Designing a minibinder against a DUF3572 family protein

A lone arginine supplies the only positive charge in this site on a DUF3572 family protein, a helical surface that also holds hydrophobic residues and a cluster of glutamates. All structures and binding effects described here are computed, and none has been measured in a laboratory.

Target sequence: MIDSTGHRISAEQAEEIATQALVQMTSDPEQVGRFLATSGIGPEAIRTAAAEPGFLAGVLEFYMSDEALLLAFCENAGIRPTMIAAARHVLAKDLPNDA

Starting binder, 94 residues: SSEEEEEEEEEELLRLVKKMKEKIMEILLAILRGRPYPDLEEDFEELERISEEIRRIVRRGPLSPEMRRIVERWMRLYRFVEEKRERRERRERR

A model of the two together, with the target as the first chain:
Amino acid sequence: MIDSTGHRISAEQAEEIATQALVQMTSDPEQVGRFLATSGIGPEAIRTAAAEPGFLAGVLEFYMSDEALLLAFCENAGIRPTMIAAARHVLAKDLPNDA
Amino acid sequence: SSEEEEEEEEEELLRLVKKMKEKIMEILLAILRGRPYPDLEEDFEELERISEEIRRIVRRGPLSPEMRRIVERWMRLYRFVEEKRERRERRERR
Repeated sequence: MIDSTGHRISAEQAEEIATQALVQMTSDPEQVGRFLATSGIGPEAIRTAAAEPGFLAGVLEFYMSDEALLLAFCENAGIRPTMIAAARHVLAKDLPNDA
Repeated sequence: SSEEEEEEEEEELLRLVKKMKEKIMEILLAILRGRPYPDLEEDFEELERISEEIRRIVRRGPLSPEMRRIVERWMRLYRFVEEKRERRERRERR
């Protein structure tokens, strides 16, 4: 039922959603630490990691692995959880899986 | 001359939107690297100044539908950034 709008979000919309999730993550030092630890990104590598095409998809994957975090973000941002999954799918579509 | 003025305004608006996108990402990456908020006050002030310049252009006259959509998307993100900053500052003042 959300397929006509939720499954067909544009790359620009997906980028906006992922950036919004990053904005919320950065407002909470505990979540920043968790993201960096689980992603294996050290402070010296953050600029390089952020330039990778899969960075924003990785931000959404972080949220999707923590249901409470995901639902809190969706409530605060006014975004349905299915839109998060759709955005991650769009952002991950061109990623090399072996990288 | 009227068409030239509209093109110049849209070109200026695109530059401002690009600056806003770049500044937002710069701020977010600095926070990820562990920069404390006091070190970022000037960056947030610059971000606010960019948003004010965008608003001034938007108020001068009509925008093409495409430009209006772009501006609205990024101004919405800017308001979200400011909302999170204000909540963080309020929490620290308690």

At the start, the binder's first helix lies against the target's Leu22, Thr26 and Ile46, while its third runs from the target's Glu16 to Ser27. Each trial mutates the current lead, initially this starting binder.

1. What does L77S/F80H do on the third helix? It is predicted to destabilize the complex severely, and is dropped. Binder Leu77 rests on the target's Thr19 and Gln20, and binder Phe80 covers Gln20, Val23 and Gln24. The variant has no reliable docked position. Lost hydrophobic surface is a plausible cause, though neither mutation is tested alone.

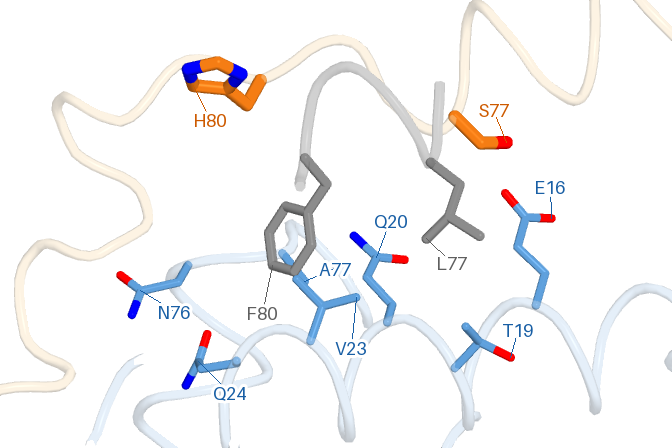
L77S/F80H, laid onto the earlier design's pose near target Thr19, Gln20 and Val23, with old side chains gray, new ones orange and target residues blue. Each close-up shows one of several predicted models, with close polar atoms joined by dashes; a bond that most other predictions lack is treated as absent in the text.

2. How does L29V/L32F/Y37T/K84D fare? It comes out behind in the prediction and is discarded. Binder position 29 shifts from the target's Ala50 to Arg47, and Phe32 keeps the leucine's partners while adding target Met25, Phe35 and Leu36. Position 37 loses a faint contact, and 84 stays on target Ser27. The phenylalanine's wider reach does not ensure a better design.

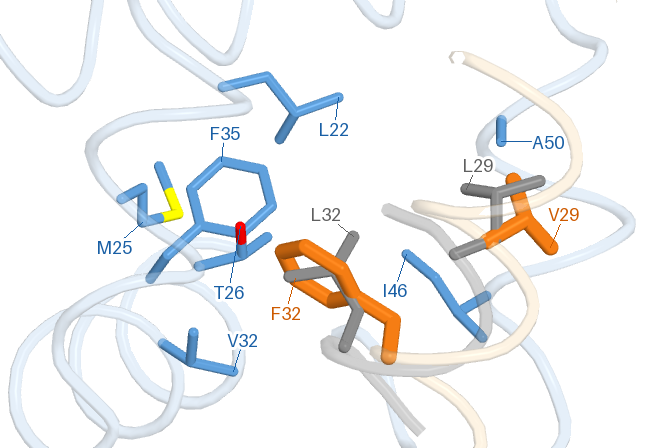
L32F and L29V with target Leu22, Phe35, Ile46 and Ala50.

3. What follows from the charge reversal R73E? It is predicted to be tolerated, and the lead is unchanged. A salt bridge from the binder's third helix to target Glu16 gives way to neighboring negative charges. New packing of binder Trp74 on target Glu15 and binder Leu77 on Glu16 may compensate.

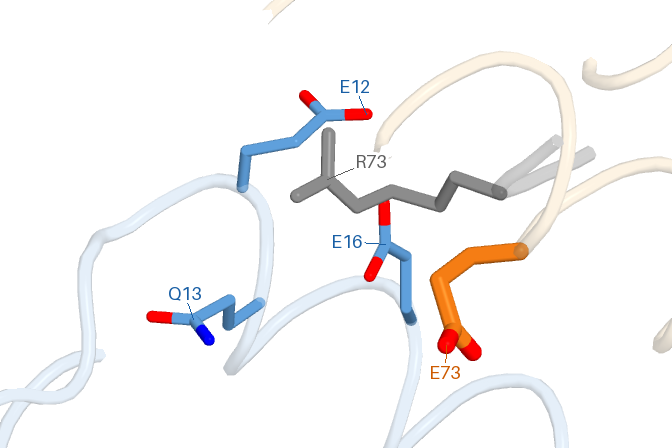
R73E with target Glu12, Gln13 and Glu16.

4. What is the effect of E26D/I70Q? The pair is expected to help and becomes the current lead. Binder position 26 has no lasting target contact before or after. On the third helix, Gln70 forms a hydrogen bond to target Glu12, which isoleucine's side chain cannot do. That may explain the gain, but the mutations are not separated.

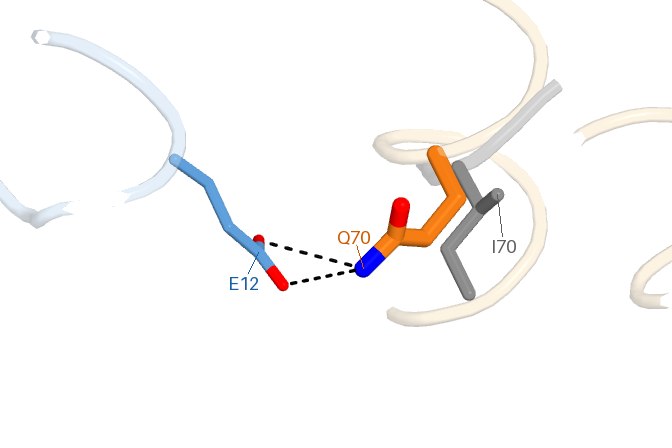
I70Q with target Glu12.

5. Where does K21S/L32I/R73A/R88Y land? It falls far behind in the prediction and is set aside, with no dependable binding arrangement. The mutations remove salt bridges from binder Lys21 to target Glu15 and from binder Arg73 to Glu12 and Glu16. They also reshape binder Leu32, which fits among target Leu22, Thr26, Val32 and Ile46, and replace the lightly engaged Arg88. No single cause can be picked out.

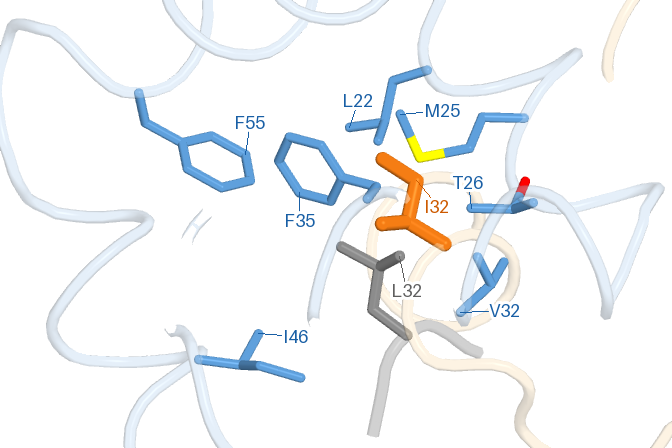
L32I, laid onto the earlier design's pose among target Leu22, Thr26, Val32 and Ile46.

6. What does K84V do late in the third helix? It is predicted to stabilize the complex and is carried forward. The lysine lies against target Gln24 and Ser27, whereas the valine meets Val23 and Gln24. A compact nonpolar group probably suits the target's valine better than a long charged one. Elsewhere, binder Tyr37 reaches target Ser27, and binder Leu29 leaves Phe55.

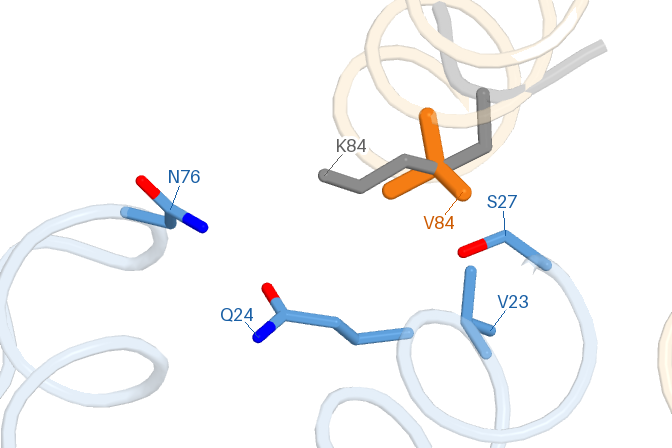
K84V with target Val23, Gln24 and Ser27.

7. How does R73N compare with the current lead? It is expected to hurt and is not kept. The binder's arginine pairs with target Glu12 and Glu16, while the shorter, neutral asparagine hydrogen-bonds to Glu16. Binder Phe80 also loses the target's Phe73 and Ala77, though other packing appears. Since glutamate is tolerated here in an earlier lead, lost charge alone is an incomplete explanation.

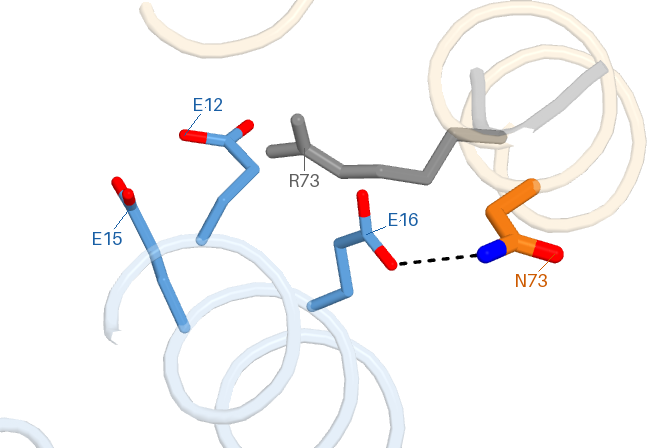
R73N with target Glu12, Glu15 and Glu16.

8. What happens with K21A/R87E? The pair is predicted to be very damaging, so the lead stands. Binder Lys21 only grazes target Glu15, and binder Arg87 leans on target Asn76; neither replacement keeps a steady contact. These small losses do not explain so large a drop, although a more negative binder may suit this acidic target less well.

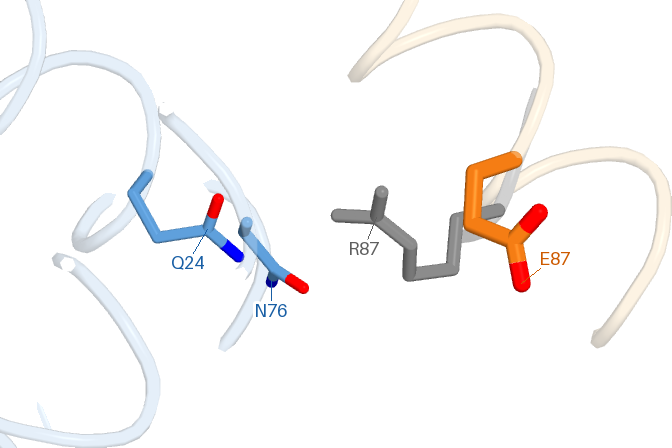
R87E with target Gln24 and Asn76.

9. What comes of R33E/R73N/L77I/F80Q? The set comes out ahead in the prediction and becomes the current lead. On the first helix, Glu33 replaces a like-charge encounter with target Arg47 by a salt bridge, and binder Asp26 now engages Arg47 too. Binder Asn73 hydrogen-bonds to target Glu16, Ile77 rests on Glu16 and Gln20, and Gln80 gives up most of the phenylalanine's packing. Charge matching at Arg47 is a plausible contributor, especially as R73N alone is expected to hurt, but it is not isolated.

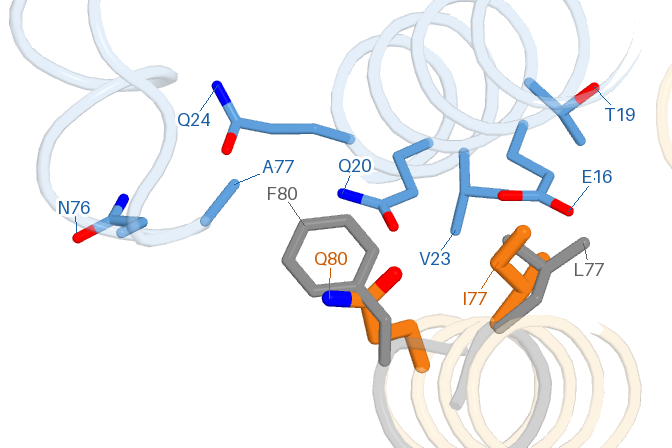
F80Q and L77I with target Glu16, Thr19, Gln20 and Val23.

10. What does E10A/A30S do on the first helix? It makes no clear difference in the prediction and is not adopted. Binder position 10 stays clear of the target. Ser30 turns a glancing contact with target Arg47 into a hydrogen bond, perhaps redundant because binder Asp26 and Glu33 already hold that arginine.

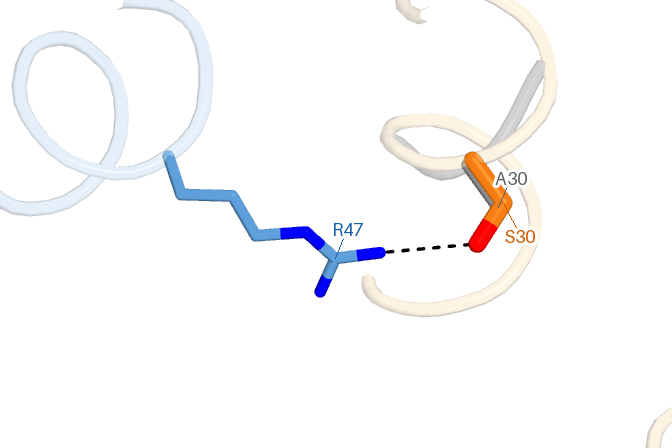
A30S with target Arg47.

11. How does S64N/E66R turn out? It comes out level in the prediction, leaving the lead in place. Binder position 64, in a loop, has no steady partner either way. Arg66 gains a salt bridge to target Glu12, but binder Lys21 and Trp74 lose their bonds to that glutamate. Despite a new hydrogen bond from binder Gln80 to target Gln20, the exchange appears even.

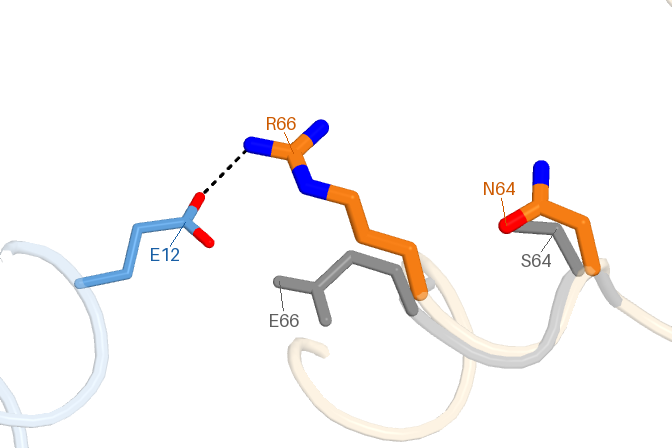
E66R and S64N, with target Glu12.

12. What is the result of D26N/L28Y/E33Q/I77L? It is predicted to destabilize the complex greatly and is rejected. Binder Asn26 and Gln33 still hydrogen-bond to target Arg47, but these neutral amides cannot form salt bridges. Binder Tyr28 loses the leucine's contact with target Leu22, while Leu77 returns to Thr19 and Gln20. Weaker charge pairing and poorer hydrophobic fit could both contribute.

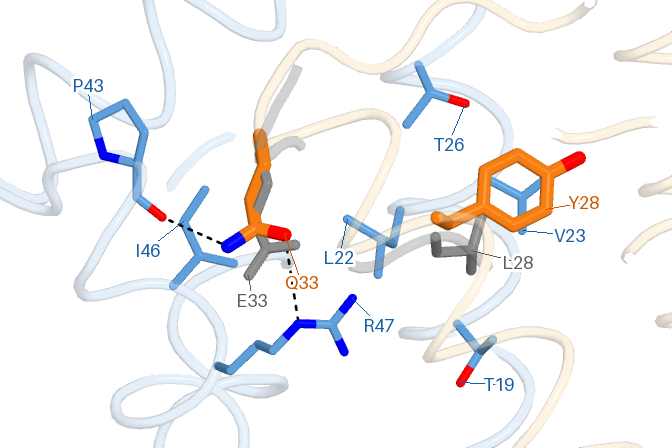
E33Q and L28Y with target Leu22, Val23, Thr26 and Arg47.

13. What about L28F by itself? It is expected to hurt, and leucine stays. Both side chains reach from the first helix to target Leu22, Val23 and Thr26, but binder Gln70 and Trp74 lose packing on Glu12 and Glu15, respectively. The bulkier ring may nudge the binder out of position, which would also fit the tyrosine variant.

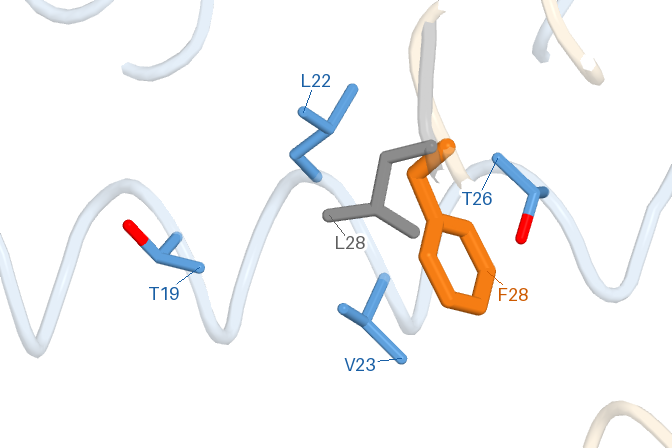
L28F with target Thr19, Leu22, Val23 and Thr26.

14. How does D26N/L29M/W74Y/V84I perform? It is predicted to be damaging and goes no further. Binder Asn26 keeps hydrogen bonds to target Arg47 without the salt bridge. Met29 retains target Ala50 and Phe55 but loses Ile46 and Arg47, and Tyr74 keeps only Glu16, dropping Glu12, Glu15 and Thr19. Ile84 adds target Val23, yet the combined losses seem to outweigh it.

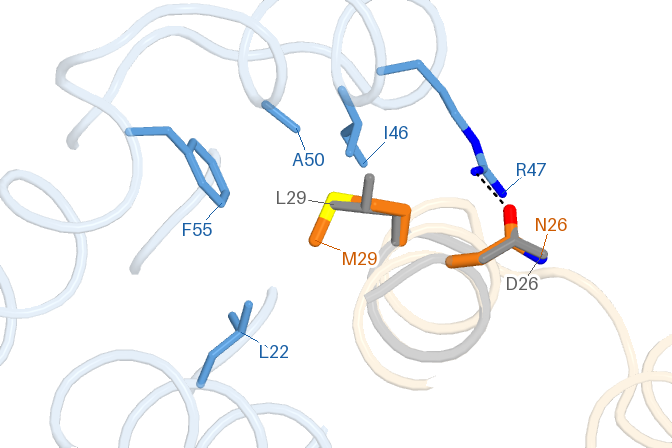
L29M and D26N with target Ile46, Arg47, Ala50 and Phe55.

15. What does D26P/L28F/A30L/I31A do to the first helix? It is expected to hurt badly, and the lead is retained. Binder Pro26 loses target Arg47, Ala31 no longer reaches Thr26, and Leu30 merely brushes Arg47. Phe28 keeps the leucine's partners but is already predicted to be damaging alone. Proline, lacking a backbone hydrogen to donate, may also distort the helix.

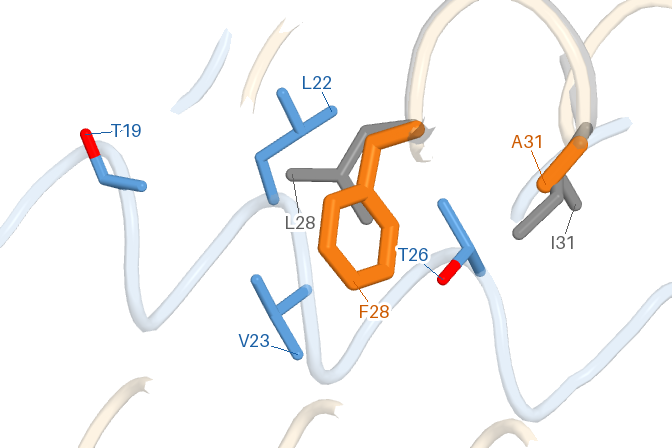
L28F and I31A with target Leu22, Val23 and Thr26.

16. Where does A30S/R69E come out? It is predicted to be tolerated without improving on the lead, and is not taken up. Binder Ser30 again hydrogen-bonds to target Arg47, while position 69 loses its salt bridge to Glu16. New hydrogen bonds from binder Gln70 to target Glu12 and binder Gln80 to Gln20 may offset that loss.

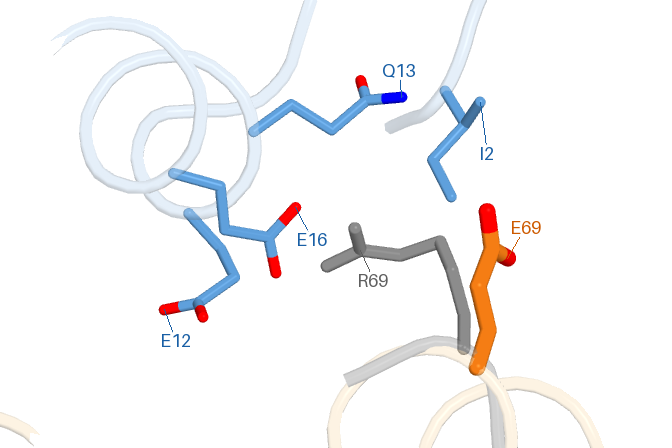
R69E with target Glu12, Gln13 and Glu16.

The best design is the lead from trial 9, carrying E26D/R33E/I70Q/R73N/L77I/F80Q/K84V. It comes out far ahead of the start in the prediction, with a confidently modelled interface.

Final binder: SSEEEEEEEEEELLRLVKKMKEKIMDILLAILEGRPYPDLEEDFEELERISEEIRRIVRRGPLSPEMRRQVENWMRIYRQVEEVRERRERRERR

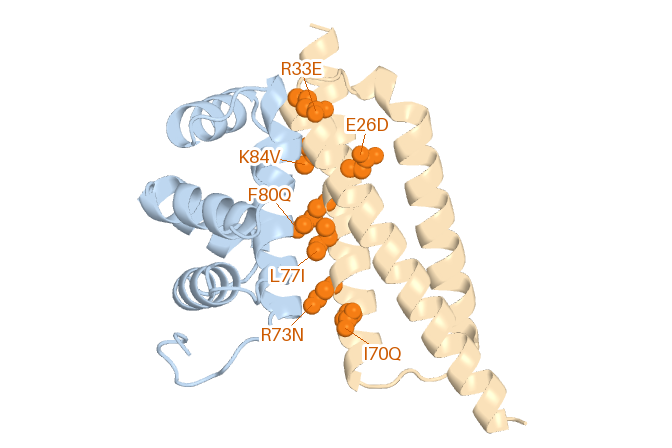
The whole final complex, with the target pale blue, the binder pale orange and side chains that differ from the start as orange spheres.

The predictions favor a hydrophobic center with matched polar edges. On the binder's first helix, Met25, Leu28, Leu29, Ile31 and Leu32 cover the target patch around Leu22, Thr26, Ile46 and Phe55, while acidic residues at binder positions 26 and 33 face target Arg47. The target's Glu12, Glu15 and Glu16 are met by donors and positive charges, including binder Lys21, Gln70 and Trp74. Along the third helix, aliphatic side chains at 77, 81 and 84 follow the target from Gln20 to Ser27.

The clearest single-mutation preferences are leucine over phenylalanine at binder position 28 and valine over lysine at 84. Combined mutations, with less certainty, argue against neutralizing the Arg47 partners, removing Lys21, shrinking Ile31 or Trp74, making position 77 small and polar, or putting proline in the first helix. Extra bonds to an already well-paired target residue bring no clear predicted gain.